Scientist: The target is the TrpR-like protein YerC/YecD, from the Terrabacteria group: MEYKYKAMGEEINELYRAILKLNSIEECYKFFDDLCTINEIEAFGQRLEVAKLIDQKVTYQEIERRTGVSAATISKISKAYMYGPGGYKLIIEKLKD

The starting antibody Fv, with heavy (HC) and light (LC) chains each numbered sequentially, is: VH: EVQLVQSGPELKKPGASVKVSCKASGYTFTDDFMNWVRQAPGQGLEWMGWIDTGSGEPTYADDFKGRFVFSLDTSVSTAYLQISSLKAEDTAVYYCERMGKDNNWGQGTLVTVSS VL: DIQVTQSPSSLSASVGDRVTITCITSTDDVDLVNWYQQKPGKVPKLLISGTAYLQPGVPSRFSGSGSGTDFTLTISSLQPEDVATYYCLQLWDEPDTFGQGTKVEIK

Modelled complex:
Amino acid sequence: MEYKYKAMGEEINELYRAILKLNSIEECYKFFDDLCTINEIEAFGQRLEVAKLIDQKVTYQEIERRTGVSAATISKISKAYMYGPGGYKLIIEKLKD
Amino acid sequence: EVQLVQSGPELKKPGASVKVSCKASGYTFTDDFMNWVRQAPGQGLEWMGWIDTGSGEPTYADDFKGRFVFSLDTSVSTAYLQISSLKAEDTAVYYCERMGKDNNWGQGTLVTVSS
Amino acid sequence: DIQVTQSPSSLSASVGDRVTITCITSTDDVDLVNWYQQKPGKVPKLLISGTAYLQPGVPSRFSGSGSGTDFTLTISSLQPEDVATYYCLQLWDEPDTFGQGTKVEIK
């Protein structure tokens, strides 16, 4: 089955090829520190943590209490988890290995 | 099989109240969000808001803050929409909708408000 | 609030025609749009979630695309059973907002 994604193109493919070359947490720190702002890195980590809690069926009220993330942000992450192409579920399962 | 079964049609006078029920079956009710959507006769769909069925926390669109109240009874896996001080312009079909890719709609509840 | 303007409001086309329905959002950062189909006398049905992700059981002639302000639903070859009103929903920022609908008919 062919998937159609939000942003597609050779530039985007090349970014993903670069990410697939990372082999350690240290290499990830180096690349993402150059690529992103500190706020962007922190936001990405927070989104993944919230998505993991959603996958575990933690209530949104409890997620807010544990993480301090606003209800609006939890709603956006939940909508991506529920309506997206399954990327959160894919990576969460891989991380259990 | 997932089902959302709503209460039957209501005929009300202006100033009265109505409570629409939406009973869920076939999934864990408290794991999801429940949307409420309105459709006036001959009109399009209008998002009213949602309720977190785990916590009971509602969120309302601006036009629905006030007279519209979402609530739950988790012991019977049921979401409720209460409308107070009914007006003629509240005449519509009201839908409950399970949010997400495992999307399901209730059959709709017609509320008619007329003198 | 993000406003959504759907066009056209109605269209009439022949079986086999390519049909395109457009939603334009009032802000240019919208990233998440759903498409719904409502056949006459029926409850709405989710066709496409997250701008582009086709729901199970929905025919492959339906597709969605877009980003920023312009989002489209395309029916590559219109069939008689596609007679319905189609709605887009932006769910990027609350309150979620429906377009006003596009009524699709067969000539």

Colleague: Every structure and change in binding here is predicted, not measured.

Scientist: LC N34 in CDR-L1 touches target Y83. LC L91 in CDR-L3 touches target Y83 and K79, with a backbone hydrogen bond to K79. How do LC N34->D and LC L91->I together affect the bound state?

Colleague: It is predicted to be greatly destabilised, with no reliable pose. Burying a charge or moving leucine's branch point could disturb the fit around Y83, but neither replacement is isolated.

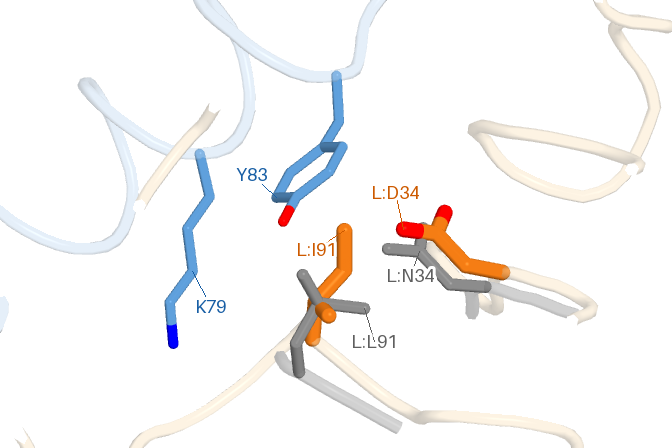
LC L91->I and LC N34->D, overlaid on the earlier pose near target K79 and Y83, with old side chains gray, new ones orange and target residues blue. These views use one predicted model apiece and draw its polar contacts as dashes; the text follows the consensus of the predictions, so the two can differ.

Scientist: LC G50 in CDR-L2 only grazes target Y83. How does binding shift, if at all, with LC G50->R plus LC L91->F?

Colleague: Sharply downward in the prediction, again without a trustworthy pose. Both add bulk near Y83, so crowding is plausible. The starting design stays.

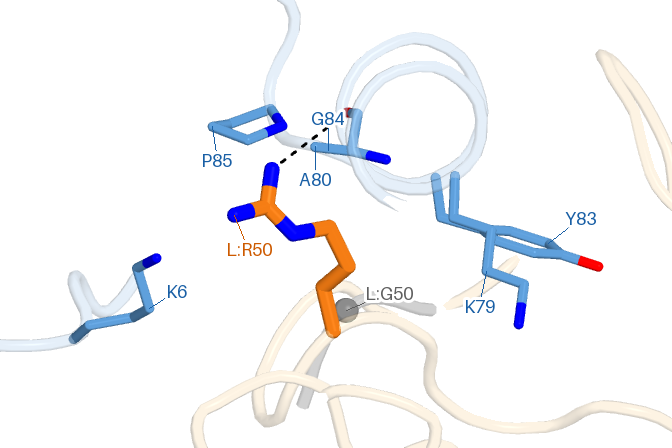
LC G50->R near target K6, K79 and Y83.

Scientist: I'm thinking about LC G50->N alone at that grazing position. Worth it?

Colleague: Probably, yes. A large gain is predicted, making this the running best. The asparagine rests against target Y83 and hydrogen-bonds to target K6, while LC D31 gains a backbone hydrogen bond to K6. A compact amide seems to fill unused space and give the lysine a partner.

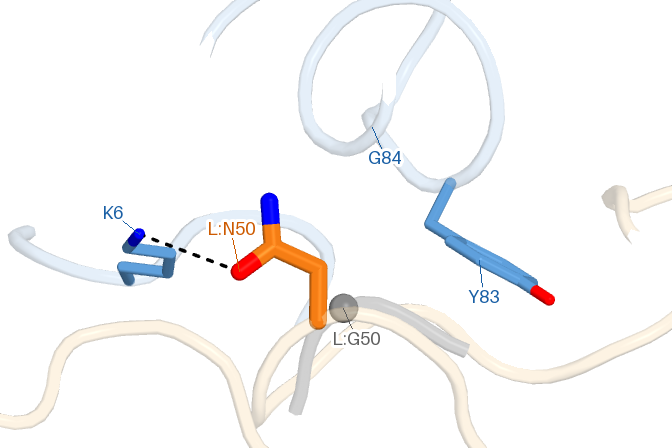
LC G50->N beside target K6, Y83 and G84.

Scientist: HC K101 in CDR-H3 contacts target Y83 and hydrogen-bonds to target G84's backbone. Does HC K101->R outperform the running best?

Colleague: Yes, it is predicted to, and it carries forward. Arginine keeps the Y83 contact and trades the G84 bond for a backbone-to-backbone bond with target M82. Its flat guanidinium may suit the ring, though the contacts don't settle the cause.

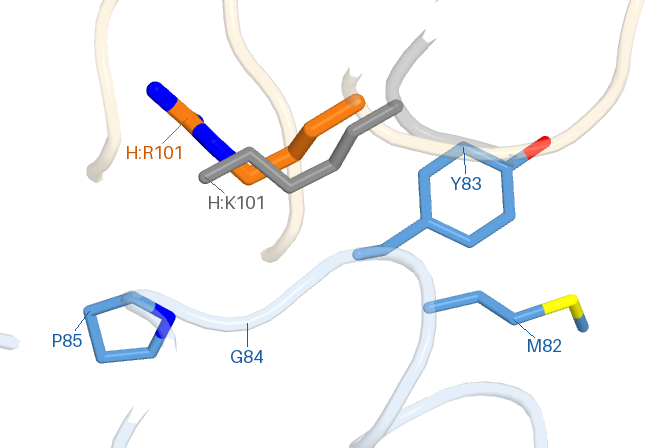
HC K101->R beside target M82, Y83 and G84.

Scientist: LC A52 in CDR-L2 touches target K6, and LC D96 in CDR-L3 forms a salt bridge with target K79. Are LC A52->V and LC D96->E a help, a hindrance or neither?

Colleague: A predicted help, so both join the running best. Valine meets target K4 and Y5, and glutamate keeps the bridge. HC D31 also gains contact with target K57, and LC W92 a backbone hydrogen bond to target K76. Extra nonpolar surface or the acid's longer reach could be responsible.

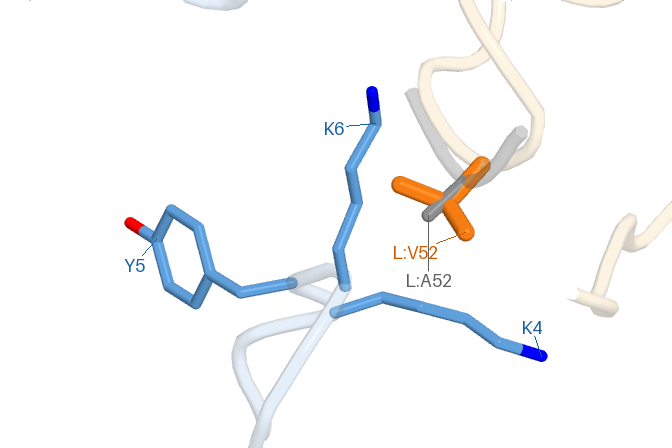
LC A52->V near target K4, Y5 and K6.

Scientist: LC Y53 in CDR-L2 lies against target Y5, G84 and P85. Does LC Y53->W retain less affinity than the running best?

Colleague: Yes, less is predicted. Tryptophan keeps only P85, although LC N50 picks up G84. Tyrosine's shape seems better matched to these target loops.

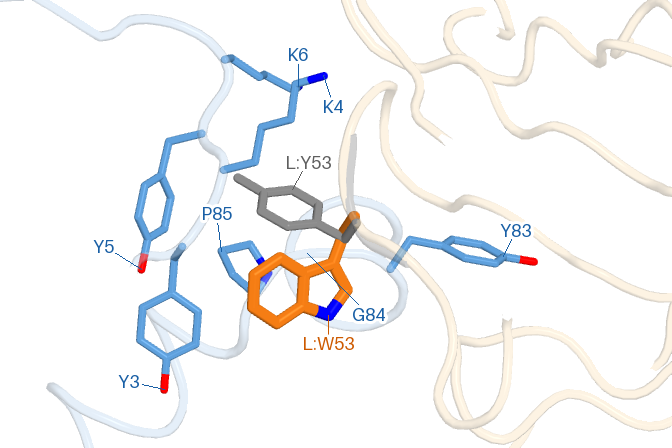
LC Y53->W near target Y5, G84 and P85.

Scientist: LC L91 still sits against target K79 and Y83. What does LC L91->Y alone do to the bound state?

Colleague: It is strongly destabilised in the model. Tyrosine preserves leucine's contacts, but LC N50 loses target Y83 and LC Y53 loses target G84. The ring probably displaces its neighbours, suggesting a space fitted closely to leucine.

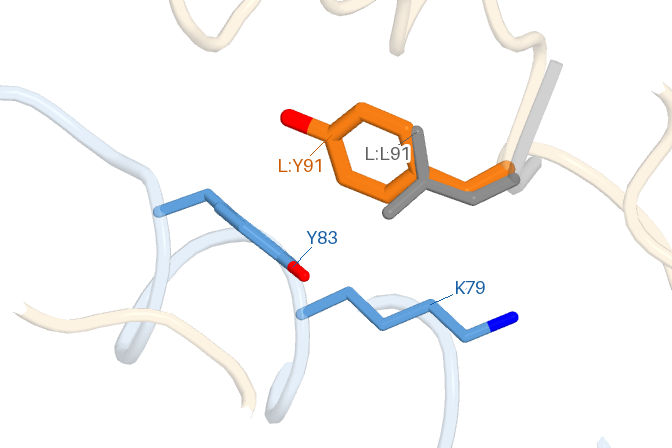
LC L91->Y beside target K79 and Y83.

Scientist: HC S55 in CDR-H2 just brushes target T59. Which way does binding move with HC S55->Y plus LC Y53->F, at the position touching target Y5, G84 and P85?

Colleague: Downward, by prediction. The new tyrosine leans on T59, phenylalanine swaps Y5 for target K6, and LC W92 loses its bond to target K76. Both LC Y53 replacements give up Y5, which may matter, but the HC change could also contribute.

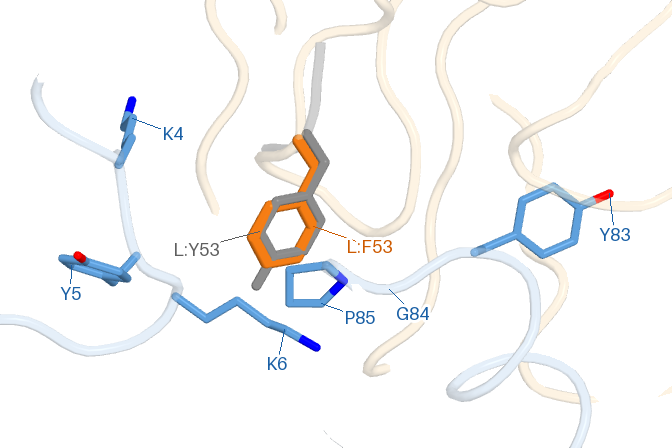
LC Y53->F near target Y5, K6, G84 and P85.

Scientist: HC G100 in CDR-H3 makes a backbone hydrogen bond to target Y83, and LC D93 in CDR-L3 a salt bridge with target K76. Are HC G100->L and LC D93->N worth having?

Colleague: Probably not; binding is predicted to fall steeply. Leucine leaves Y83 for target Y60, S75, S78 and K79, and asparagine reduces the bridge to a hydrogen bond. HC F33 loses Y60, and HC M99 loses target M82. The added bulk may force a different pose, though the lost charge could hurt too.

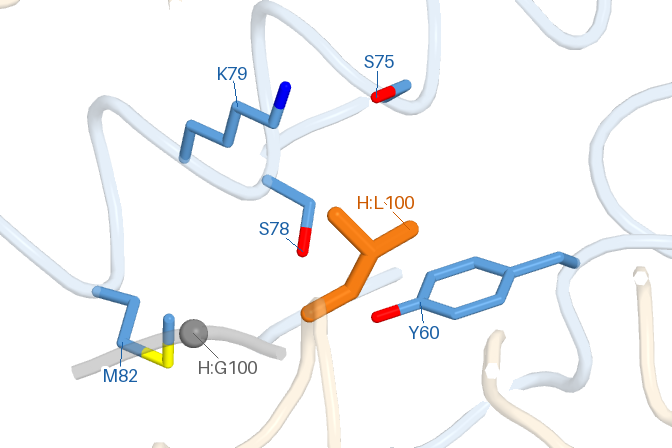
HC G100->L near target Y60, S75, S78 and K79, with the old binder overlaid on the new pose.

Scientist: Back to LC N34, against target Y83. Does LC N34->R beat the running best?

Colleague: No, it is predicted to underperform badly. Arginine still touches Y83, and HC M99 and LC L32 gain contacts, but LC S49's packing and HC G100's hydrogen bond with Y83 disappear. The long, charged chain probably disrupts the pocket around that ring.

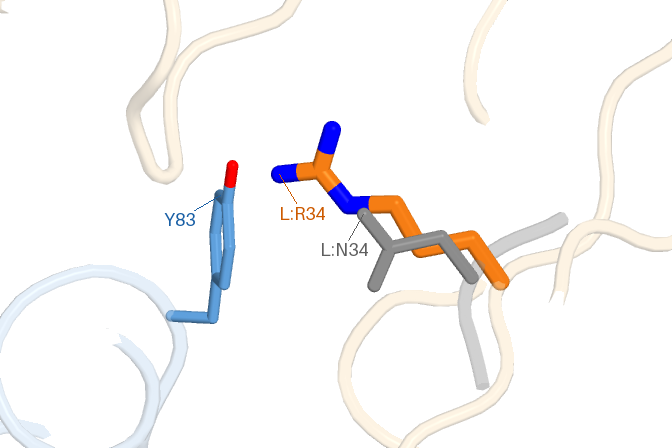
LC N34->R beside target Y83.

Scientist: HC R101 engages target M82 and Y83. LC W92 in CDR-L3 rests on target K76 and bonds to it through the backbone. Your verdict on HC R101->F with LC W92->E?

Colleague: A major hindrance, as modelled. Glutamate gains a salt bridge with K76, but phenylalanine hardly reaches M82, Y83 or G84. The bridge apparently cannot repay the lost packing and backbone bonds; the blame can't be divided.

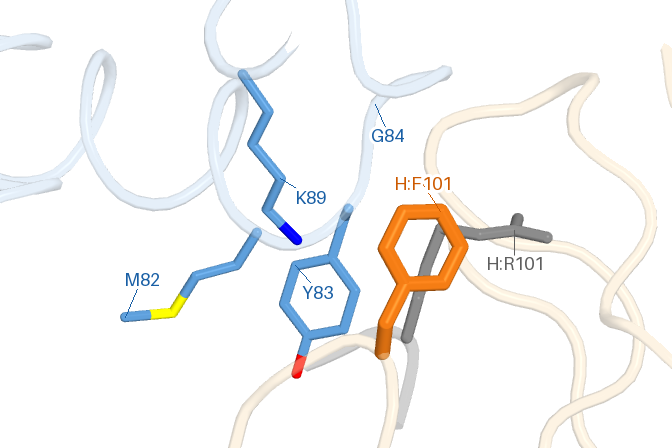
HC R101->F near target M82, Y83 and G84.

Scientist: HC M99 in CDR-H3 nestles against target M82 and Y83. Does HC M99->I hold less affinity?

Colleague: Yes, far less is expected. Isoleucine touches both, yet HC G100 and HC R101 lose their hold on Y83, and LC E94 its salt bridge with target K79. Branching near the backbone may distort a loop that flexible methionine accommodates.

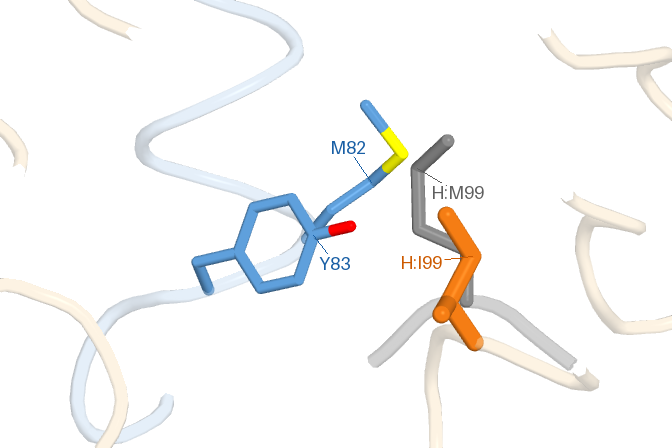
HC M99->I beside target M82 and Y83, with the old binder overlaid on the new pose.

Scientist: LC L32 in CDR-L1 touches target K79. What is the impact of LC L32->R on the bound state?

Colleague: Marked destabilisation is predicted. Arginine hydrogen-bonds to target K76's backbone but brings positive charge near target K6, probably repelling it. LC D31 and LC N50 lose their hydrogen bonds to K6, with LC N50 turning to K79's backbone.

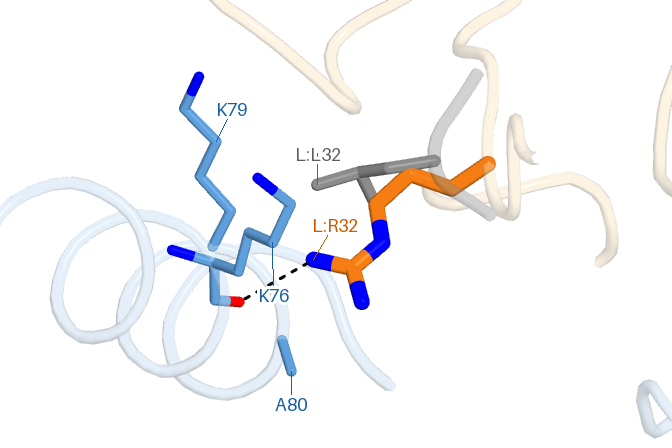
LC L32->R near target K76, K79 and A80.

Scientist: HC F33 in CDR-H1 meets target Y60. Does binding shift with HC F33->L?

Colleague: Not appreciably in the prediction, so phenylalanine stays. Leucine also contacts Y60, suggesting that nonpolar surface suffices without an aromatic ring.

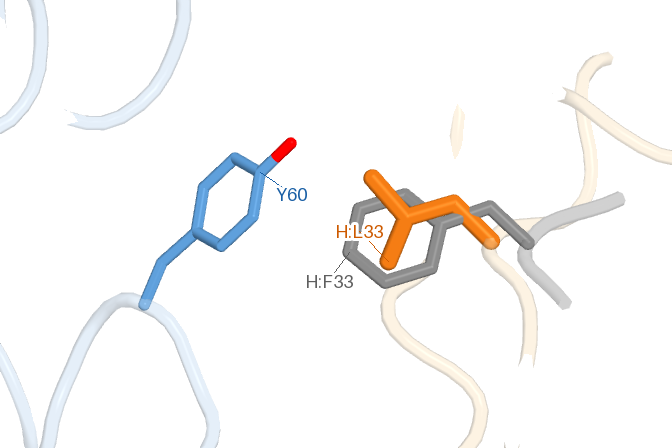
HC F33->L beside target Y60.

Scientist: What about LC L32->N, at the leucine against target K79? Worth it?

Colleague: Probably not; weaker binding is predicted, though the drop is smaller than with arginine. Asparagine scarcely reaches K79, and the same K6 hydrogen bonds vanish without any added charge. Leucine's packing along the lysine probably helps position its neighbours.

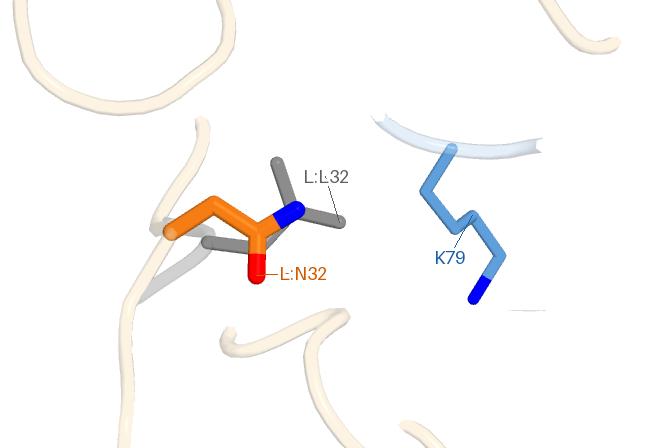
LC L32->N beside target K79.

Scientist: Which design comes out best overall?

Colleague: The one carrying LC G50->N, HC K101->R, LC A52->V and LC D96->E. It is predicted to bind far better than the start, with a confidently modelled interface: VH: EVQLVQSGPELKKPGASVKVSCKASGYTFTDDFMNWVRQAPGQGLEWMGWIDTGSGEPTYADDFKGRFVFSLDTSVSTAYLQISSLKAEDTAVYYCERMGRDNNWGQGTLVTVSS VL: DIQVTQSPSSLSASVGDRVTITCITSTDDVDLVNWYQQKPGKVPKLLISNTVYLQPGVPSRFSGSGSGTDFTLTISSLQPEDVATYYCLQLWDEPETFGQGTKVEIK

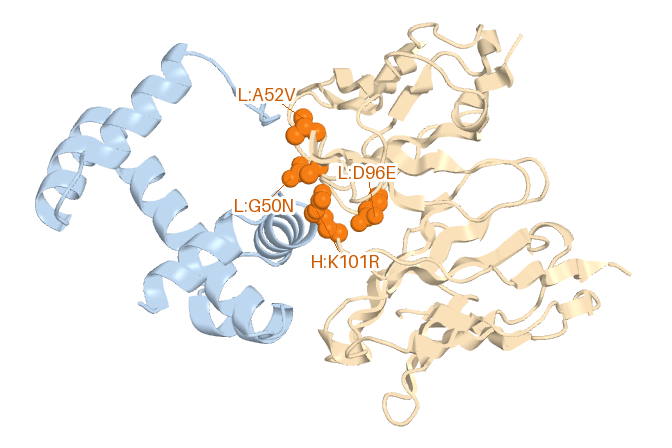
The final complex, with the target pale blue, the binder pale orange and side chains differing from the start as orange spheres.

Scientist: So what does this target want?

Colleague: The predictions favor a snug pocket around target Y83: compact amides at LC N34 and LC N50, leucine at LC L91, and flexible HC M99, tiny HC G100 and long HC R101. Target lysines are met by acids: LC D31 for K6, LC D93 for K76, and LC E94 and LC E96 for K79, which also suits nonpolar LC L32. LC V52 and LC Y53 cover the target loops, while HC F33 tolerates leucine.

The predictions argue against extra bulk or backbone-adjacent branching around Y83, positive charge near K6, and replacements that keep their own contacts at their neighbours' expense.